Antibody Fv against a phage tail assembly protein from Psychromonas

The target is a phage tail assembly protein from Psychromonas; the sequence used may be one domain of it.

Target sequence: MVNKITKKVELIKPIDVEEGEPIKSVELREPRAGEMRGLSFTNIMQLDVDTMTVLIPRISDLTERQMLNLSPVNMTPLFTGVVGFFVHIDSPSE

Starting antibody, VH and VL: VH: EVQLVQSGAEVKKPGASVKVSCKASGFDITKYLIHWVRQRPGQGLEWIGWIDKKLNFAMFDPKFQGKARITVDASISTAYLELSRLRSDDTAVYYCSRIWKGYWGQGTLVTVSS VL: AVVMTQTPLSLPVTLGQPASISCKSSQSLVEFDGNTDLNWFQQRPGQSPKRLIYLASNRASGVPDRFSGSGSGTDFTLKISRVEAEDLGVYYCWQMSDLQVTFGQGTKLEIK

Predicted structure:
Amino acid sequence: MVNKITKKVELIKPIDVEEGEPIKSVELREPRAGEMRGLSFTNIMQLDVDTMTVLIPRISDLTERQMLNLSPVNMTPLFTGVVGFFVHIDSPSE
Amino acid sequence: EVQLVQSGAEVKKPGASVKVSCKASGFDITKYLIHWVRQRPGQGLEWIGWIDKKLNFAMFDPKFQGKARITVDASISTAYLELSRLRSDDTAVYYCSRIWKGYWGQGTLVTVSS
Amino acid sequence: AVVMTQTPLSLPVTLGQPASISCKSSQSLVEFDGNTDLNWFQQRPGQSPKRLIYLASNRASGVPDRFSGSGSGTDFTLKISRVEAEDLGVYYCWQMSDLQVTFGQGTKLEIK
Repeated sequence: MVNKITKKVELIKPIDVEEGEPIKSVELREPRAGEMRGLSFTNIMQLDVDTMTVLIPRISDLTERQMLNLSPVNMTPLFTGVVGFFVHIDSPSE
Repeated sequence: EVQLVQSGAEVKKPGASVKVSCKASGFDITKYLIHWVRQRPGQGLEWIGWIDKKLNFAMFDPKFQGKARITVDASISTAYLELSRLRSDDTAVYYCSRIWKGYWGQGTLVTVSS
Repeated sequence: AVVMTQTPLSLPVTLGQPASISCKSSQSLVEFDGNTDLNWFQQRPGQSPKRLIYLASNRASGVPDRFSGSGSGTDFTLKISRVEAEDLGVYYCWQMSDLQVTFGQGTKLEIK
């Protein structure tokens, strides 16, 4: 049995940083009640940009500033990565 | 044994709507994603969307957003696909599926002709 | 959305000979746990699709061992070591790594 507590999301357009290599992928952690405090579960499932701008910095190494400057092409992979923690996906084996 | 049994063939005129049913047996329809996939004559598989009934949340291919609606009536273990504003190129066999396990309905032919 | 490209679209074969089908994704299908979300369906004429290979290389229950899947990242292959008459039909690769399902165009396996 594998406990899947993180998810790596590949960005379509790397995020430039002041120092170092551009960010090409983001590791998302499974959100817990603490990270979800003050946020609407309905808004998370609707891919609400304001909600995701608050949530993703709580569960990744991205900052709120980076989220506010996020290229629109990266929103789908990041937001879908978050929603995937909640969706009831079949196991392909068994 | 797991089965997905779909409603019978439909013939519709352009502009009409159709609602295809998919009755699940052998599993709890609310615990797994139910997918809808279509296959136009002589063409490949096209994913329409899925529903997670426990979350009451559905996701669609952008091509079908606002055209397709997926629902589940858990009391009769039945999923539905509703397509609106039908066009002749919506003529296809429509399948329901529990896709990860490879459980498929038998398909429902929807013919749209003027 | 992840684009899945299959080649060839039509594959004429001689019974008893090997066959090979390629599938290429527009982005990596490798997940954090090391699994690769690349799957294959088989569709015989007039039938619903059937599960053939899941997570790149695992055969579904009841699938003969002449079928094998391989590959990683973005490049994948389905092989049939010796084609039998019952193998004729259309083969689709597919993925759901981004919660949206996309299929390859399909490869029709047919007798020369």

All structures and outcomes on this page are computed from a model's view of the interface; none has been measured. Numbering runs sequentially along each chain. Binder residues carry the prefix H: or L:, and target residues carry none.

Trial 1 combined H:Y32->I and H:L55->I. The pair is predicted to be tolerated, with no real change, so the starting design stayed as the current lead. H:Y32 sits in CDR-H1 against the target's D90, and isoleucine still touched D90. H:L55, in CDR-H2, reached into a greasy patch of F41, M45, F86 and V87 and also touched H88. Isoleucine kept all of these except H88. The two side chains are similar in size and both hydrophobic, which probably explains why the patch accepted the swap.

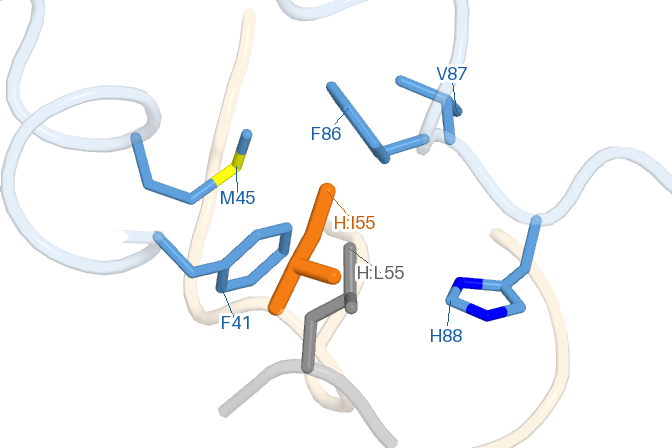
H:L55->I, with the old side chain in gray, the new one in orange and the target's F41, M45, F86, V87 and H88 in blue. The close-ups each come from a single predicted structure, whose polar contacts are dashed; only those that persist from model to model count as bonds in the text.

Trial 2 combined H:F57->S and L:L99->K. The predicted effect is strongly negative, and the lead was kept. In the lead, H:F57 (CDR-H2) packed on M45 and V83, while L:L99 (CDR-L3) lay against T80 and G84. The model could not place the variant reliably, so its contacts cannot be read. A likely reason is that both changes put polar or charged groups where hydrophobic ones had been packing, though the trial does not separate them.

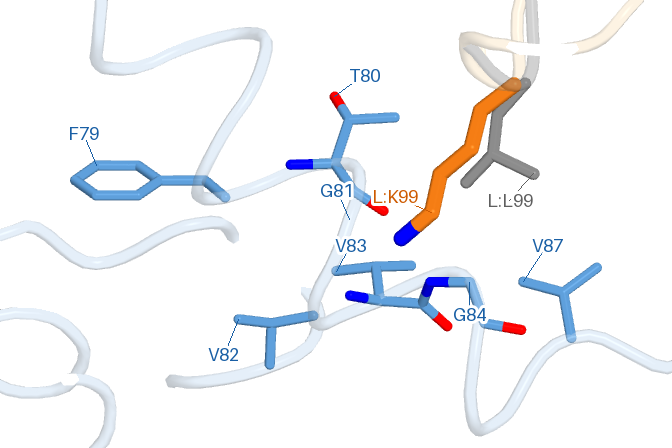
L:L99->K laid onto the earlier design's pose, near the target's T80, V83 and G84.

Trial 3 combined H:D52->K and H:W100->Q. Together they are predicted to be tolerated, without a gain, and the lead did not change. H:D52 (CDR-H2) had hydrogen bonds to H88, both to its backbone and to its side chain; lysine kept only the backbone one. H:W100 (CDR-H3) had packed on I89, D90 and P92, and glutamine touched D90 alone. H:K101 picked up a contact with D90, while H:K54 and H:L55 lost theirs with H88. Why so many lost contacts cost so little is not clear from the model.

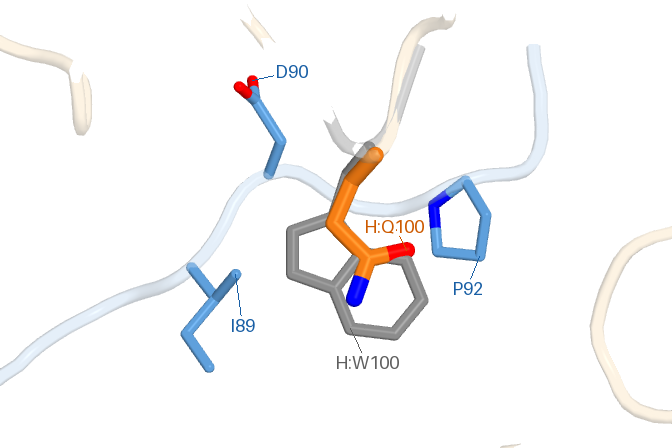
H:W100->Q beside the target's I89, D90 and P92.

Trial 4 combined H:N56->D with the same H:W100->Q. The predicted effect is positive, and the design carrying D56 and Q100 became the current lead. Position H:56, in CDR-H2, had no steady target contact before or after. At H:100, the broad tryptophan contact again shrank to D90 alone, and H:K101 again gained packing on D90. H:R98 kept its salt bridge with D90 but packed on it less. These contacts do not explain the gain, and the share owed to each change is unknown.

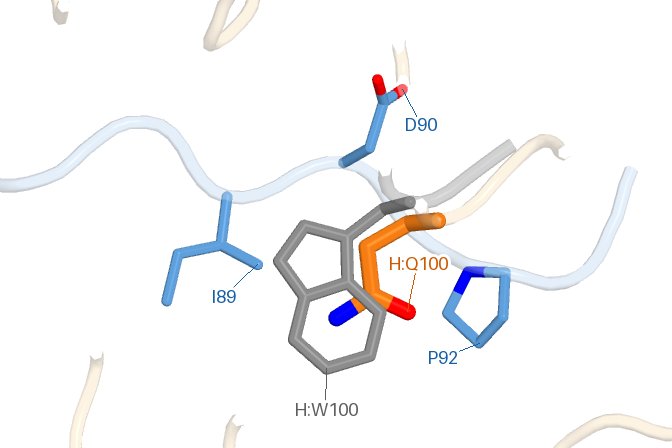
H:W100->Q as modelled alongside H:N56->D, with the target's I89, D90 and P92.

Trial 5 combined H:R98->W and H:K101->E, both in CDR-H3. This is predicted to be severely damaging, and the lead stood. H:R98 had formed a salt bridge with D90. H:K101 had packed on D90 and hydrogen-bonded to the backbone of S91 and S93. No trustworthy placement came out for the variant. The probable problem is charge: two positive side chains were lost beside an acidic residue, and a negative one was added.

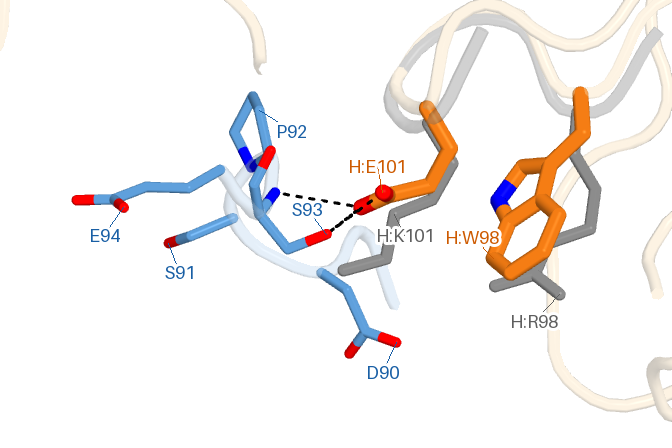
H:R98->W and H:K101->E near the target's D90, S91, P92, S93 and E94.

Trial 6 combined H:D52->A and H:L55->F, both in CDR-H2. The predicted effect is strongly negative, so the lead was unchanged. H:D52 had been hydrogen-bonded to H88, and H:L55 had filled the patch formed by F41, M45, F86 and V87. The variant's own contacts were too uncertain to interpret. Alanine's side chain cannot form those hydrogen bonds, and phenylalanine is bulkier than leucine; either or both may have been at fault.

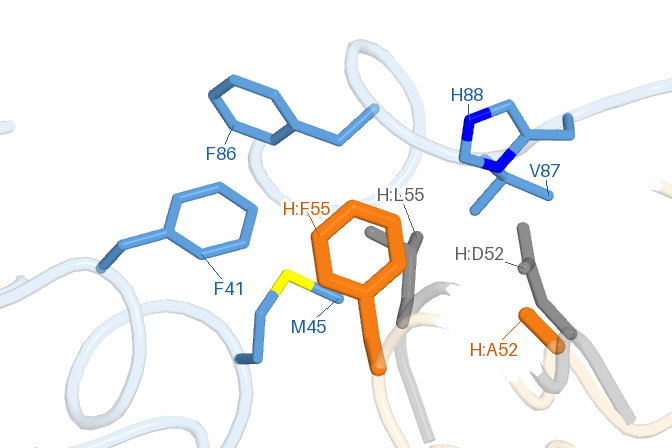
H:D52->A and H:L55->F laid onto the earlier design's pose, with the target's F41, M45, F86, V87 and H88.

Trial 7 combined H:Y32->K and L:F32->Q. The predicted effect is neutral, and the lead was retained. H:K32 exchanged tyrosine's packing on D90 for a salt bridge with it, a natural match of opposite charges. In CDR-L1, L:F32 had packed on I5 and T6; glutamine kept T6, adding a hydrogen bond, but let go of I5. L:M96 also came to rest on I89. The new polar contacts may simply have offset the lost packing.

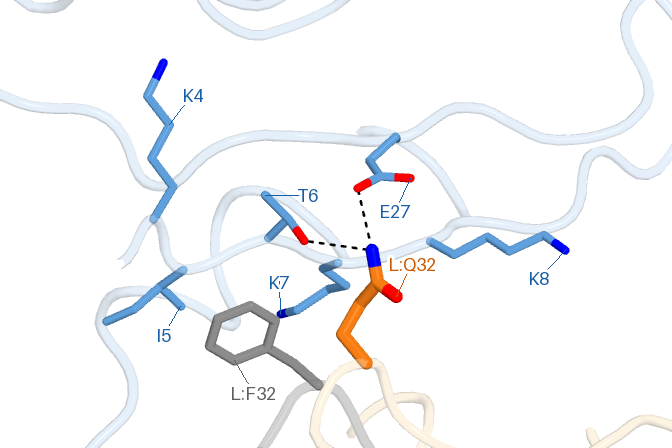
L:F32->Q near the target's K4, I5, T6, K7, K8 and E27.

Trial 8 combined H:Y32->L and H:L33->Y, neighbors in CDR-H1. Together they are predicted to be highly damaging, and the lead held. H:Y32 had packed on D90, and H:L33 on V87 and H88. The variant had no dependable pose to compare. Since H:32 had already accepted isoleucine and lysine, suspicion falls on H:33, where tyrosine is larger and more polar than leucine, but the pair was never split.

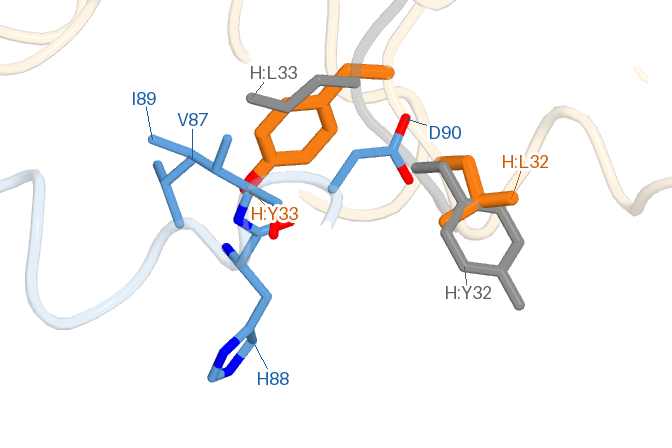
H:Y32->L and H:L33->Y by the target's V87, H88, I89 and D90.

Trial 9 combined H:F57->V and H:R98->S. The predicted effect is strongly negative, leaving the lead in place. H:F57 had packed on M45 and V83, and H:R98 had its salt bridge with D90. The new contacts could not be resolved with confidence. Valine is hydrophobic but much smaller than phenylalanine, and serine has no charge to pair with D90, so both losses plausibly mattered.

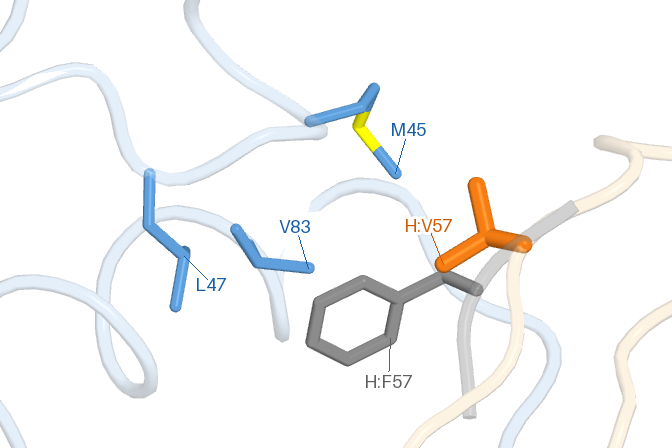
H:F57->V next to the target's M45, L47 and V83.

Trial 10 combined H:Y32->N and L:Y54->F. This is predicted to be tolerated, with little net effect, and neither change was carried forward. H:N32 still packed on D90. L:Y54, a framework residue beside CDR-L2, had packed on P92 and S93, and phenylalanine did the same. The aromatic ring, which both residues share, is probably what matters there. The backbone of H:L33 also gained a hydrogen bond with the backbone of H88, and L:M96 a contact with I89, without a visible benefit.

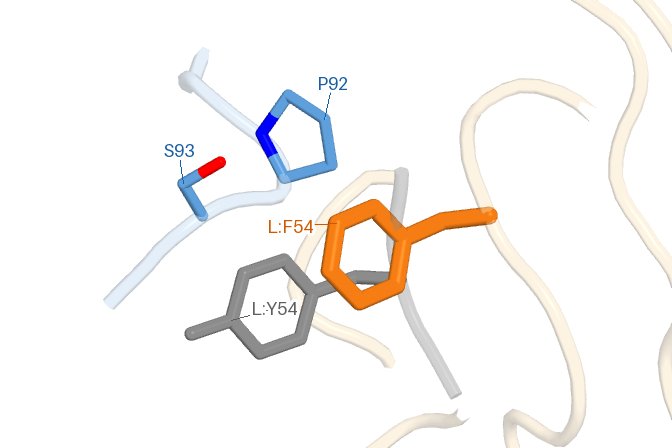
L:Y54->F over the target's P92 and S93.

Trial 11 combined L:Y54->G and L:L55->W. The predicted effect is negative, and the lead remained. Glycine at L:54 had no steady contact, giving up the packing on P92 and S93. In CDR-L2, L:L55 had touched only P92; tryptophan touched both P92 and S93. The larger side chain evidently did not make up for the missing ring, if that loss was the cause.

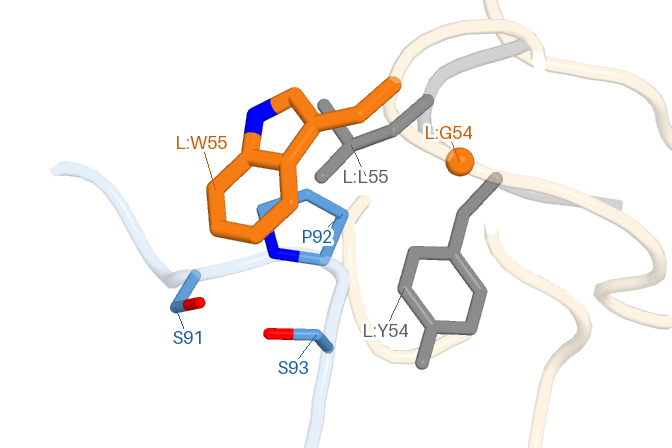
L:Y54->G and L:L55->W around the target's S91, P92 and S93.

Trial 12 combined H:D52->L and H:K101->R. The pair is predicted to be damaging, so it was dropped. Leucine at H:52 lost every hydrogen bond to H88 and packed on V87 instead. Arginine at H:101 kept the positive charge, packing on D90 and E94 and bonding to the backbone of S91 and E94 rather than S91 and S93. The whole pose shifted, and H:W50 moved from V87 to M45. Losing the polar link to H88 may have contributed, but the shift blurs the cause.

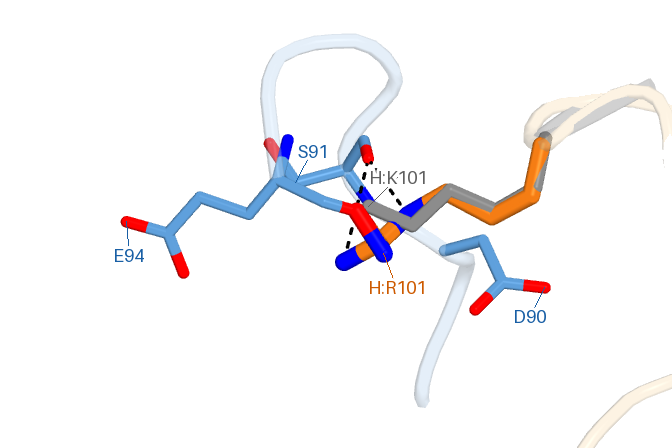
H:K101->R, with the old binder laid onto the new pose, near the target's D90, S91 and E94.

Trial 13 combined H:R98->N and H:Q100->V. The predicted effect is negative, and the lead went on unchanged. Asparagine at H:98 made only marginal contact with D90 in place of the salt bridge. Valine at H:100 packed on D90 and P92, slightly more than glutamine had. H:D52 lost its bond to the H88 side chain, while the backbone of H:L33 gained one to D90. The missing positive charge at H:98 is the likeliest weakness.

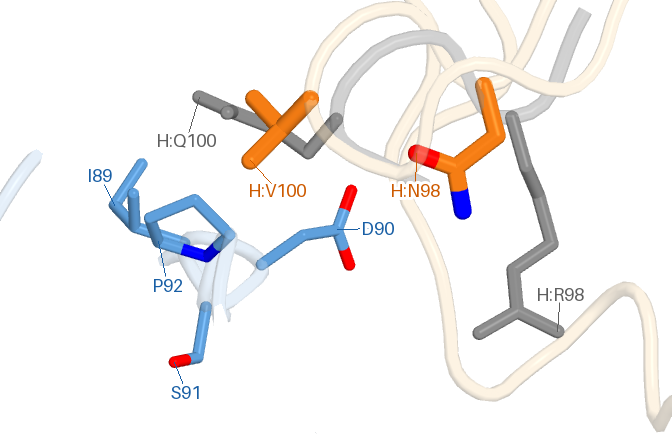
H:R98->N and H:Q100->V beside the target's I89, D90, S91 and P92.

Trial 14 combined H:R98->A and L:Y54->A. This is predicted to be severely damaging, and the lead was not replaced. The salt bridge of H:R98 with D90 and the packing of L:Y54 on P92 and S93 were both at stake, and the model offered no firm view of what replaced them. Alanine supplies neither a charge nor a ring, which is a plausible reason for the drop.

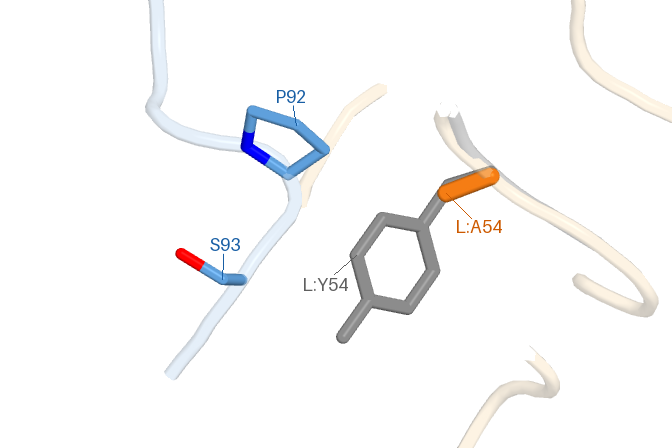
L:Y54->A laid onto the earlier design's pose, with the target's P92 and S93.

Trial 15 combined H:W50->R and H:D52->N in CDR-H2. The predicted effect is strongly negative, and the lead survived. H:W50 had packed on V87, next to the hydrogen bonds between H:D52 and H88. The altered interface could not be modelled with confidence. Arginine puts a charge against a hydrophobic valine, a probable mismatch; asparagine is close to aspartate in size but lacks its charge, and its own effect is unknown.

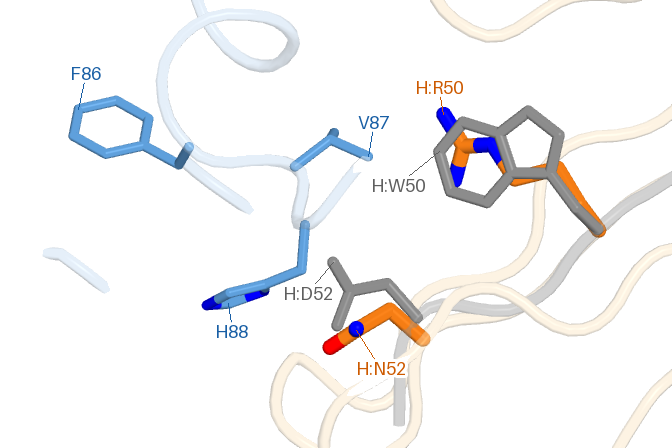
H:W50->R and H:D52->N laid onto the earlier design's pose, near the target's F86, V87 and H88.

Trial 16 combined H:L55->I and L:F32->S. The pair is predicted to be advantageous, and it was added to D56 and Q100 in a new current lead. As in trial 1, isoleucine kept F41, M45, F86 and V87 but not H88. Serine at L:32 gave up I5 and only grazed T6, and L:L99 lost its contact with G84. With fewer contacts overall, the gain is not explained by the contacts, nor can it be assigned to one change.

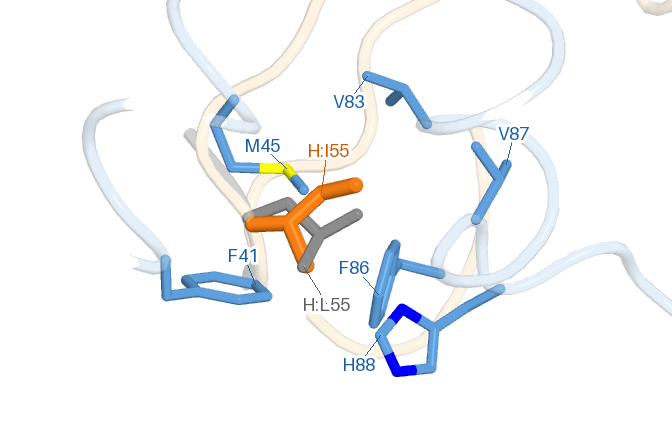
H:L55->I with the target's F41, M45, V83, F86, V87 and H88.

The best design overall is therefore the one from trial 16, with H:N56->D, H:W100->Q, H:L55->I and L:F32->S. It is predicted to be far better than the start, on an interface modelled with moderate confidence.

Final antibody, VH and VL: VH: EVQLVQSGAEVKKPGASVKVSCKASGFDITKYLIHWVRQRPGQGLEWIGWIDKKIDFAMFDPKFQGKARITVDASISTAYLELSRLRSDDTAVYYCSRIQKGYWGQGTLVTVSS VL: AVVMTQTPLSLPVTLGQPASISCKSSQSLVESDGNTDLNWFQQRPGQSPKRLIYLASNRASGVPDRFSGSGSGTDFTLKISRVEAEDLGVYYCWQMSDLQVTFGQGTKLEIK

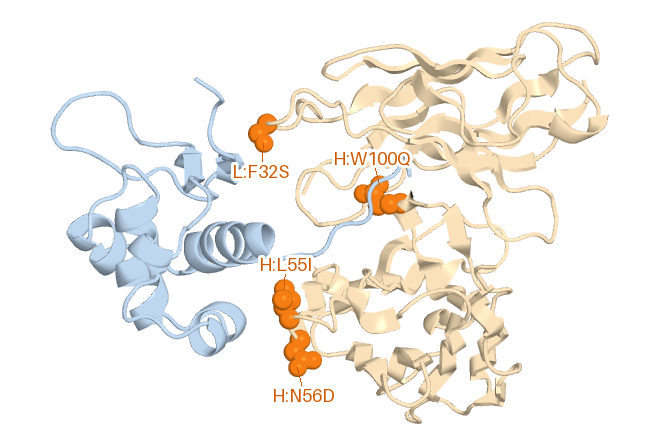
The whole final complex, target in pale blue and binder in pale orange, with the side chains that differ from the start as orange spheres.

For this target, the predictions favor a hydrophobic CDR-H2 set against F41, M45, V83, F86 and V87. Leucine or isoleucine serves at H:55, and phenylalanine looks best kept at H:57, where serine and valine both appeared in failing pairs. H:W50 and H:L33 also seem worth keeping, though each was tested only once, in a pair. The acidic D90 favors arginine at H:98: all four replacements lacked its positive charge and lost, always with a partner change. Lysine is the safer choice at H:101, since glutamate and even arginine came in losing pairs. Aspartate at H:52 suits H88, although lysine was tolerated there once. On the light chain, an aromatic ring at L:54 suits P92 and S93. H:32 is more forgiving, and neither H:100 nor L:32 needs a large aromatic. The main things to avoid are charge in the hydrophobic patch, negative charge near D90, and judging a change by its number of contacts alone.